Interviewer: The target is 2-amino-4-hydroxy-6-hydroxymethyldihydropteridine diphosphokinase from a Gammaproteobacteria bacterium.

Target sequence: MTQVYVSVGSNIEKTANIRFAIRMLRRRYGVLTLSRIYESVAVGFDGGNFYNLVVGFDTQSSAFSVIRSLHRLEKLRKRTRQGQKFISRTLDLDLLLYGNRITCRGRLRLPRDEISKYAFVLLPLAEIAPTQQQLLTKRQYRSLWKAFDDSAQRLWPVRLRHY

Starting minibinder: SILEEFVEKALEEIKKLKKEGKPVEFTIELSDGSKYTVDIDAKELSKASDKNLELDFMDEDGNLKYLIKKNGEISVYEL

Backbone model:
């Protein structure tokens, strides 16, 4: 069994898309550890606020199989939006961590660089994996969050019913 | 064909592997010099044969692809 963490984000039909992602991941991978859901202001484009969380689970699936499953879920939400092909931000799923695997080949990066760059990734990850160490620095994620300057990346927890 | 060579070499690597219930990663180099990384889980590893193969693989540029061999046909899908 390998411990896996996935980032989940949405800024279009956010509640429905977050619920869809959690339901499908639970069906595929079983018991999930869920962070709180956080809302943040979209940066760099015109859109509504994002909802973000991190999901943890154990799996016997390979890293590539997990990535393929995440990509498939993203496509399912893209197709249900009125048949239009341009909506790519309805559901964002990223594999953040796959056990202790380190990979920097092409566009595949594990651990994901976004963990140390964005509050909407680091905070929920540190919430559910506080004592886990960032592989390259040996710093615990709770310590990384404590040191993180979030002054330009304001976010706040939100509560959704039934997911 | 290149796809048939890929499948043949993948099955050769799979035959060498001990089935320990863990995902396995290996590299394939084809006769044209192209290199691929295969990452196969225990379920797909146990089902692999000359007649049926499903596996995820990645080219040198990091493009993730999925191969299916079934009924004598080989199909590749980009993800």
């Amino acid at each position: 069994m390998t411990q896996v963490y996935v980032s989940v984000g949405s800024n279009i039909e956010k509640t429905a898309n977050i619920r869809f992602a959690i339901r499908m991941l639970r069906r595929r991978y079983g018991v999930l550890t869920l962070s709180r859901i956080y809302e943040s202001v979209a940066v760099g484009f015109d859109g509504g606020n994002f909802y973000n969380l991190v999901v943890g689970f154990d799996t016997q699936s390979s890293a590539f199989s997990v990535i393929r499953s995440l990509h498939r879920l993203e496509k399912l939400r893209k197709r249900t939006r009125q048949g239009q092909k341009f909506i790519s931000r309805t559901l964002d799923l990223d594999l953040l961590l796959y056990g202790n695997r380190i990979t920097c080949r092409g566009r595949l990066r594990l651990p994901r660089d976004e963990i140390s760059k964005y509050a909407f990734v680091l905070l929920p990850l540190a919430e559910i994996a506080p004592t886990q160490q960032q592989l390259l620095t040996k710093r615990q994620y709770r310590s990384l969050w404590k040191a993180f300057d979030d002054s330009a990346q304001r976010l706040w927890p939100v509560r959704l019913r039934h997911y | 064909s290149i796809l048939e060579e890929f499948v043949e070499k993948a099955l050769e690597e799979i035959k060498k592997l001990k089935k320990e219930g863990k995902p396995v990663e290996f590299t394939i180099e084809l006769s044209d010099g192209s290199k691929y990384t295969v990452d196969i889980d225990a379920k797909e590893l146990s089902k692999a044969s000359d007649k049926n193969l499903e596996l995820d693989f990645m080219d040198e540029d990091g493009n993730l692809k999925y191969l299916i061999k079934k009924n004598g046909e080989i199909s590749v899908y980009e993800l």

Designer: All structures and binding changes here are computed predictions, with no measurement to confirm them.

Interviewer: The first step changes binder Ile40 to Val, Phe57 to Leu, Asp61 to Ala and Leu64 to Phe. Leu64, on strand 4, rests against target Phe64 and Ile67; the others only graze the target.

Designer: Predicted affinity falls, so the starting design remains our reference, the best so far. The new ring also reaches target Leu108, but these contacts don't explain the loss.

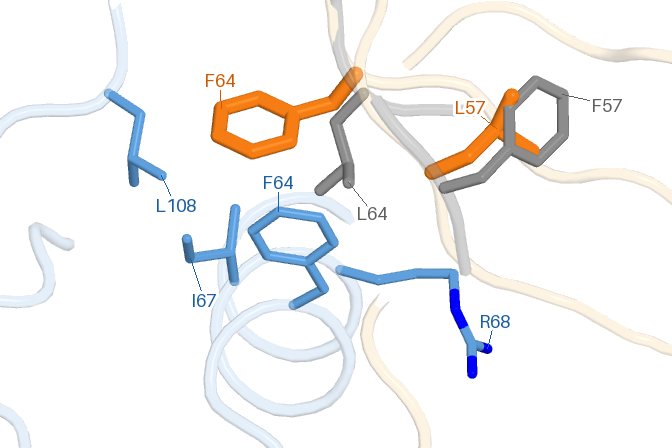
Binder Leu64 to Phe and Phe57 to Leu near target Phe64 and Ile67, with old side chains gray, new ones orange and target residues blue. The close-ups each come from a single predicted structure, whose polar contacts are dashed; a bond that most other predictions lack is treated as absent in the text.

Interviewer: What about binder Asp39 to Glu, Ile40 to Val, Tyr66 to Thr and Leu79 to Lys? Asp39 bonds to the target's backbone and Arg101, while Tyr66 and Leu79 lean on target Arg68.

Designer: The set is predicted to be very harmful, and no reliable binding arrangement emerges. Lysine beside the positive Arg68 may contribute through repulsion.

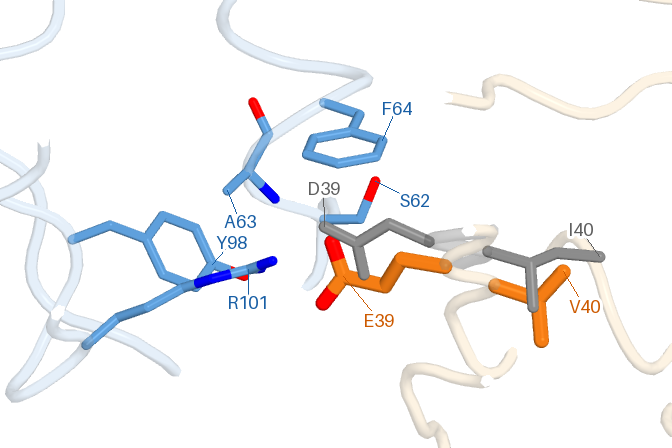
Binder Asp39 to Glu and Ile40 to Val, overlaid on the reference pose near target Phe64 and Arg101.

Interviewer: And binder Met58 to Leu with Leu64 to Val? Both original residues touch target Phe64, and Met58 also meets target Leu108.

Designer: Predicted affinity falls sharply, and the binder's placement is uncertain. The shorter side chains may cover this hydrophobic patch poorly.

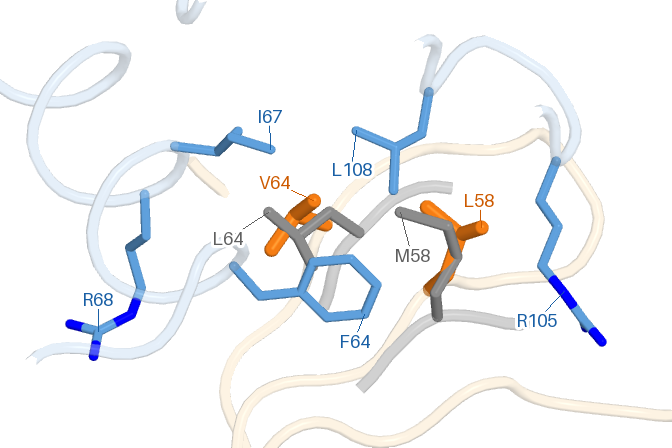
Binder Met58 to Leu and Leu64 to Val, with target Phe64, Ile67 and Leu108.

Interviewer: Suppose the binder takes only Asp39 to Glu and Tyr66 to Thr, at its contacts with target Arg101 and Arg68?

Designer: That is predicted to be harmful, though less so than with the mutations at 40 and 79 included. Glu39 keeps the salt bridge but loses the hydrogen bond to target Ala63's backbone, and binder Thr37 leaves target Phe64. Glutamate may be too long, or Thr66 a poor substitute for a ring against Arg68.

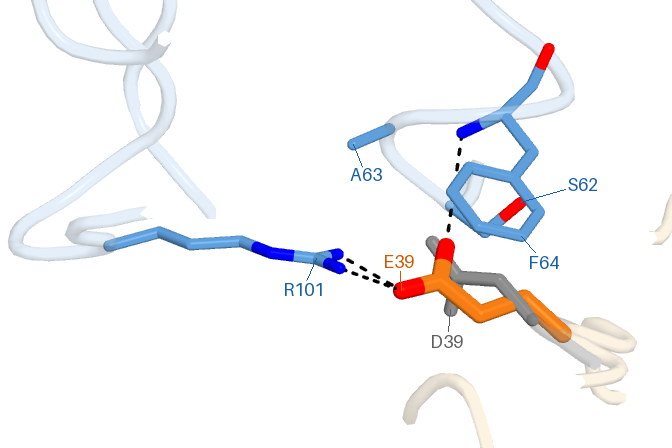
Binder Asp39 to Glu, with target Ala63, Phe64 and Arg101.

Interviewer: Next come binder Phe57 to His and Leu64 to Tyr. Phe57 only brushes target Phe64, which Leu64 sits against.

Designer: Predicted affinity falls. The binder docks differently, with His57 making no lasting contact and Tyr64 just grazing target Thr137. Perhaps the original patch accommodates an aromatic ring poorly at binder position 64.

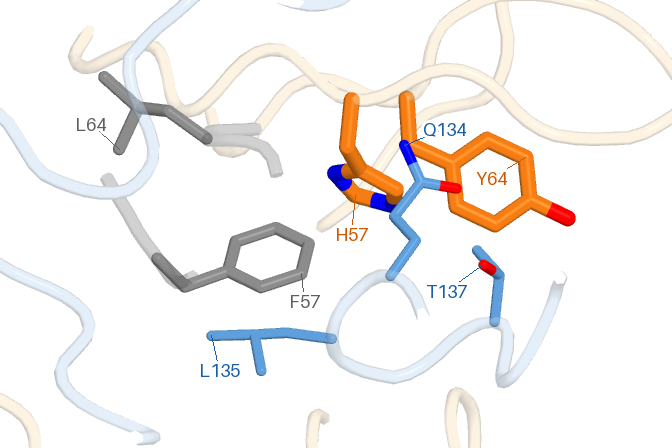
Binder Leu64 to Tyr and Phe57 to His, with the old binder overlaid on the new pose near target Gln134, Leu135 and Thr137.

Interviewer: How about binder Gly62 to Glu, Leu64 to Glu, Tyr66 to Asn and Leu79 to Thr? Gly62 skims the target around Gly106; the others cover target Phe64, Ile67 and Arg68.

Designer: Together they are predicted to be very harmful, leaving no dependable pose. Replacing three large packing residues with polar ones probably strips away too much hydrophobic surface.

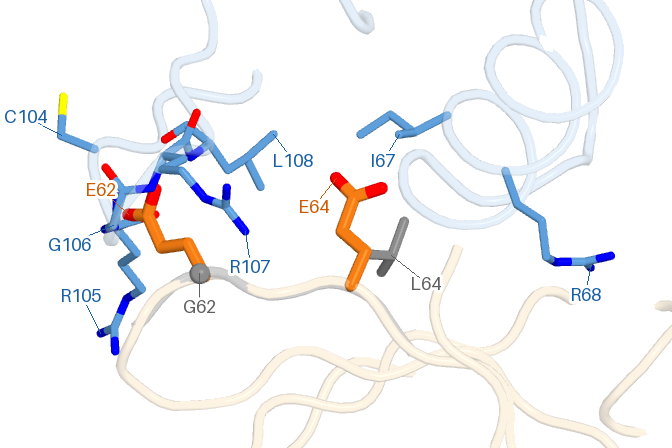
Binder Leu64 to Glu and Gly62 to Glu, overlaid on the reference pose near target Ile67 and Arg107.

Interviewer: This step changes binder Tyr77 to Glu and Leu79 to Ile. Tyr77, on strand 5, has no stable partner, and Leu79 touches target Arg68.

Designer: Predicted affinity rises, and both mutations enter the reference. Glu77 forms a salt bridge with target Arg72, while Ile79 lies against both Arg68 and His71 of the same helix. Either the charge pairing or the added packing could be responsible.

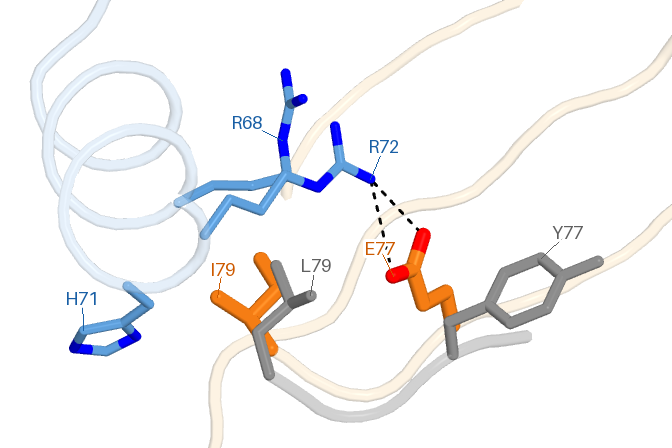
Binder Leu79 to Ile and Tyr77 to Glu, with target Arg68, His71 and Arg72.

Interviewer: What of binder Gly21 to Lys and Asp39 to Ala? Gly21 sits in a loop without lasting contact; Asp39, on strand 2, bonds to target Arg101 and the backbone of Ala63 and Phe64.

Designer: The pair is predicted to be helpful and is carried forward. Ala39 gives up those bonds but still touches target Phe64, and Lys21 brushes target Gln60. Binder Ile79 gains a backbone hydrogen bond to target Arg107. A small residue at 39 may let the surfaces settle together, though its effect isn't isolated.

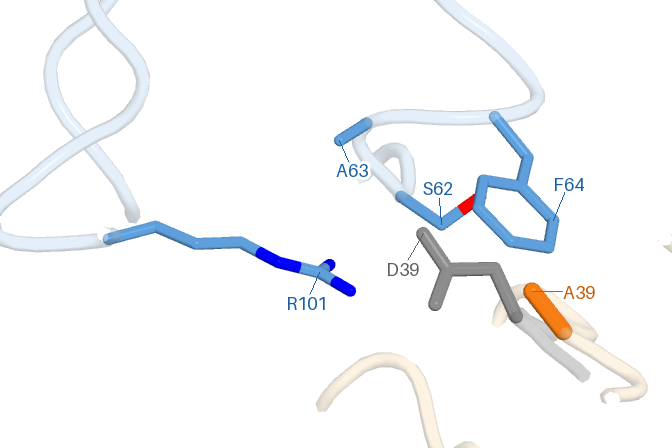
Binder Asp39 to Ala, with target Ala63, Phe64 and Arg101.

Interviewer: Now take binder Pro23 to Ser, Ala42 to Pro, Lys51 to Asp and Ile68 to Thr. Only Pro23 has steady contacts, along the target loop from Gln60 to Ser62.

Designer: Predicted affinity rises, so all four join the reference. Ser23 hydrogen-bonds to the backbone of target Gln60 and Ser62, and Pro42 rests on Gln60. Asp51 and Thr68 have no steady partners, so a better grip on the loop seems the likeliest reason.

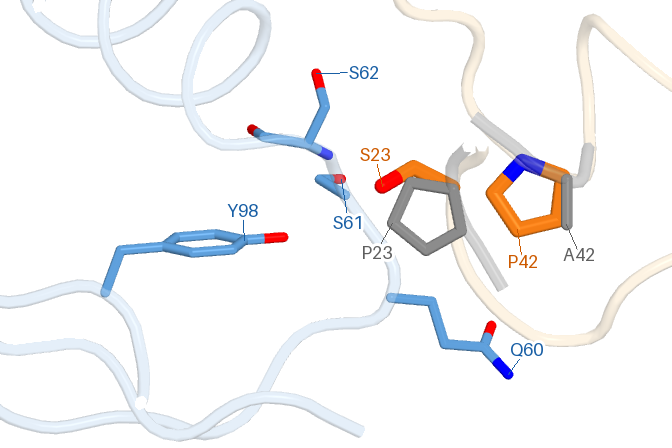
Binder Pro23 to Ser and Ala42 to Pro, with target Gln60, Ser61 and Ser62.

Interviewer: And binder Lys22 to Arg with Asp56 to Ser? Lys22 grazes target Gln60; Asp56, on strand 3, touches target Phe64 and pairs with Arg68.

Designer: This step is predicted to be harmful. Arg22 still only grazes Gln60, and Ser56 keeps the packing without the salt bridge. That loss probably matters, even though binder Glu77 now pairs with Arg68.

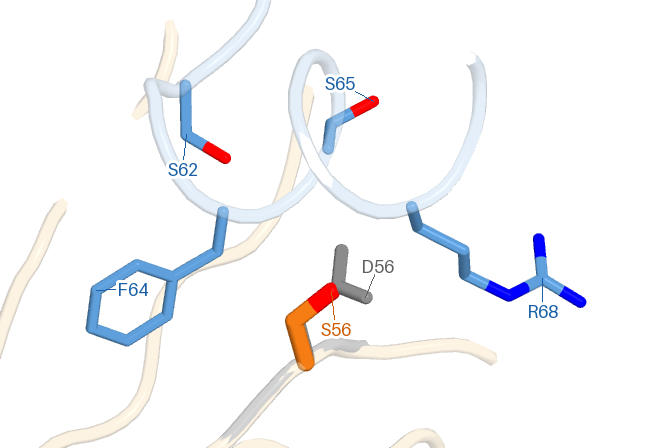
Binder Asp56 to Ser, with target Phe64 and Arg68.

Interviewer: Consider binder Ser23 to Ala, Glu25 to Ser, Thr37 to Leu and Tyr66 to Asp. Their respective target partners are the Gln60 loop, Arg101, Phe64 with Arg105, and Arg68.

Designer: Predicted affinity falls steeply, with no trustworthy placement. Removing hydrogen-bonding groups, a salt bridge and a packing ring at once is probably too much.

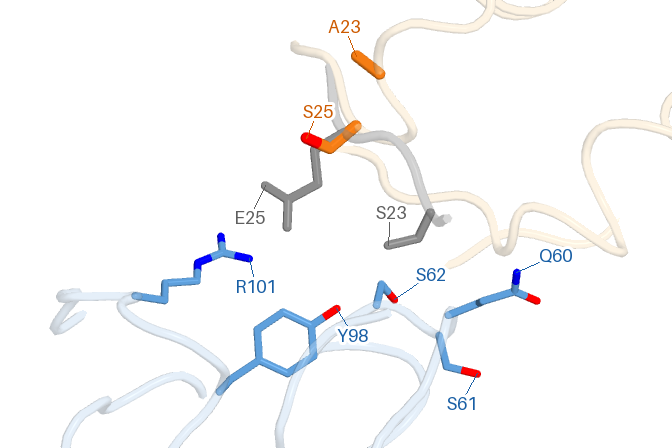
Binder Ser23 to Ala and Glu25 to Ser, overlaid on the reference pose near target Ser62 and Arg101.

Interviewer: What happens with binder Glu25 to Leu and Asp56 to Met? These acids pair with target Arg101 and Arg68.

Designer: They are predicted to be very harmful mutations, and the binder finds no convincing pose. Neither replacement can balance an arginine's charge, which likely explains it.

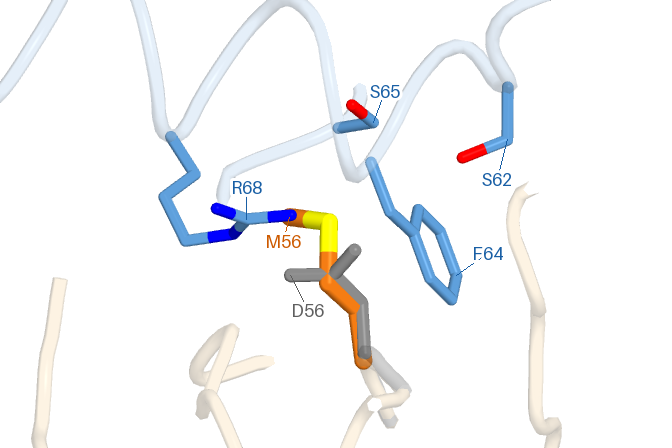
Binder Asp56 to Met, overlaid on the reference pose near target Phe64 and Arg68.

Interviewer: Then binder Lys22 to Glu and Leu64 to Ile? Lys22 lightly touches target Gln60, and Leu64 covers target Phe64 and Ile67.

Designer: The change is predicted to be harmless but no gain, so the reference stays. Glu22 meets target Gln60 and bonds to the backbone of target Met1. Ile64 keeps leucine's contacts, plausibly because it matches its size and hydrophobicity.

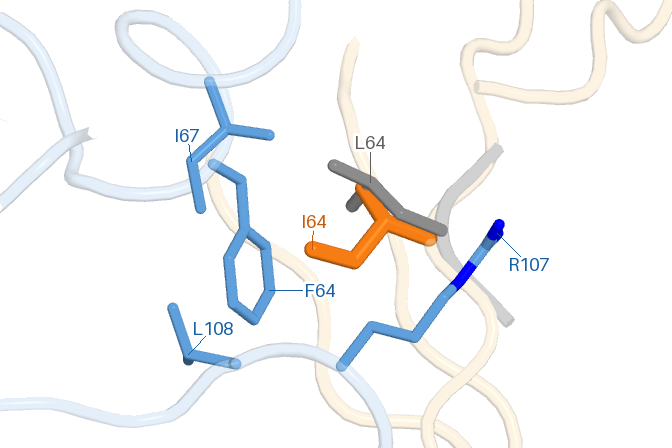
Binder Leu64 to Ile, with target Phe64 and Ile67.

Interviewer: How do binder Glu25 to Val and Ile79 to Glu fare? Glu25 pairs with target Arg101, and Ile79 lies against target Arg68 and His71.

Designer: Predicted affinity falls. Val25 loses steady contact, while Glu79 leaves His71 and pairs with target Arg72. The new salt bridge apparently doesn't repay the losses.

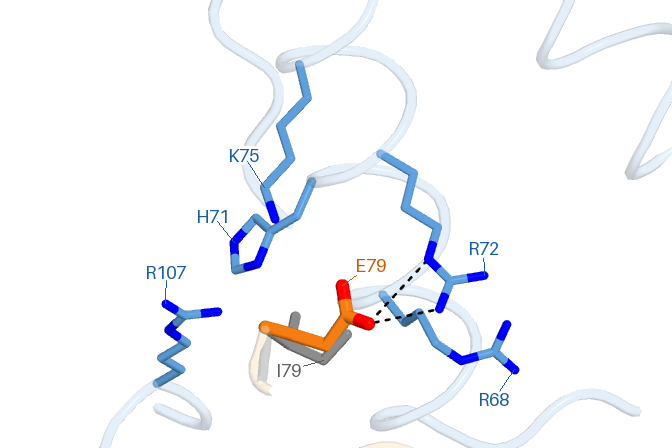
Binder Ile79 to Glu, with target Arg68, His71 and Arg72.

Interviewer: What about binder Asp56 to Asn and Glu77 to Arg, at the salt bridges to target Arg68 and Arg72?

Designer: There is a large fall in predicted affinity. Asn56 holds Arg68 by just a hydrogen bond, and Arg77 finds no stable partner. This positive helix seems to need negative charge opposite it.

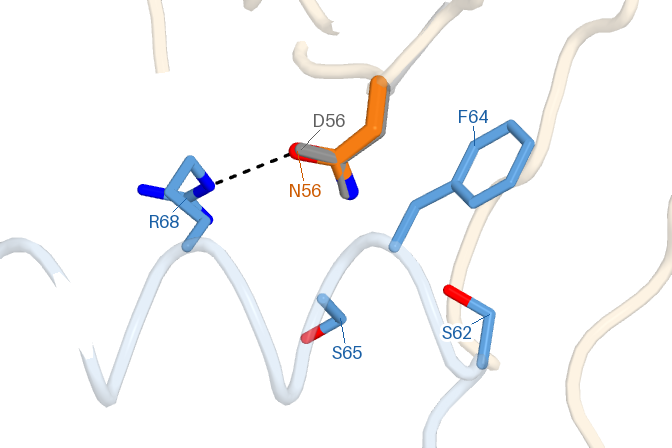
Binder Asp56 to Asn, with target Phe64 and Arg68.

Interviewer: And binder Glu25 to Phe with Phe57 to His? Glu25 reaches from strand 1 to target Arg101, while Phe57 skims target Phe64.

Designer: That combination is predicted to be harmful. Phe25 settles on target Ser62 and Phe64, but the salt bridge goes, as does binder Ser23's bond to Ser62. The added packing probably cannot replace them.

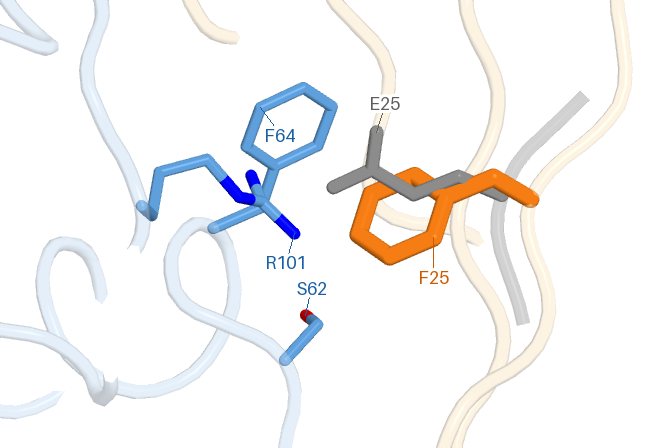
Binder Glu25 to Phe, with target Ser62, Phe64 and Arg101.

Interviewer: Take binder Thr37 to Asp and Ile79 to Arg. Thr37 touches target Phe64 and bonds to Arg105; Ile79 contacts target Arg68, His71 and Arg107.

Designer: Predicted affinity falls a long way. Asp37 keeps Phe64 and Arg79 keeps His71, but the binder shifts, and its Lys21 and Ser23 lose their hydrogen bonds to the target loop. Repulsion between Arg79 and the target's arginines may contribute.

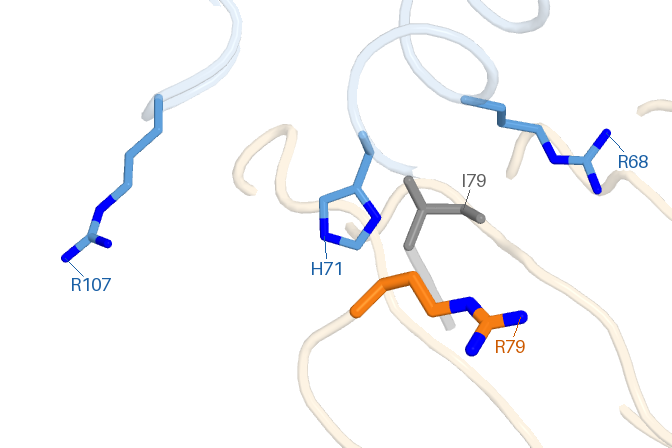
Binder Ile79 to Arg, with target Arg68, His71 and Arg107.

Interviewer: Which design comes out best overall?

Designer: The reference carrying Gly21 to Lys, Pro23 to Ser, Asp39 to Ala, Ala42 to Pro, Lys51 to Asp, Ile68 to Thr, Tyr77 to Glu and Leu79 to Ile. Its predicted affinity is far above the start's, and its interface is modelled with confidence.

Its sequence: SILEEFVEKALEEIKKLKKEKKSVEFTIELSDGSKYTVAIDPKELSKASDDNLELDFMDEDGNLKYLTKKNGEISVEEI

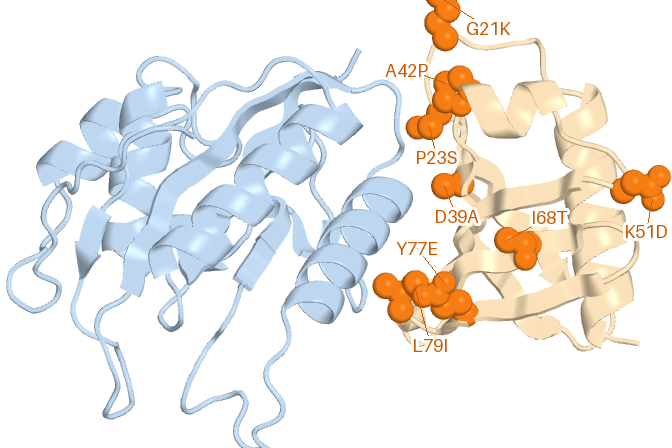
The whole final complex, with the target pale blue, the binder pale orange and side chains that differ from the start as orange spheres.

Interviewer: So what does this target want from a binder?

Designer: The mutations come in groups, so individual preferences are inferences. The predictions favor surrounding target Phe64 with binder Thr37, a small Ala39, Met58, and leucine or isoleucine at 64. Around that patch, they favor acids at binder positions 25, 56 and 77, facing target Arg101, Arg68 and Arg72. Binder Tyr66 and Ile79 supply packing along the target helix, while Ser23, Asp41 and Pro42 hold the target loop from Gln60 to Ser62.

The predictions argue against removing those three acids, putting positive charge at binder 77 or 79, swapping Tyr66 for a small polar residue, or making binder position 64 smaller, aromatic or acidic.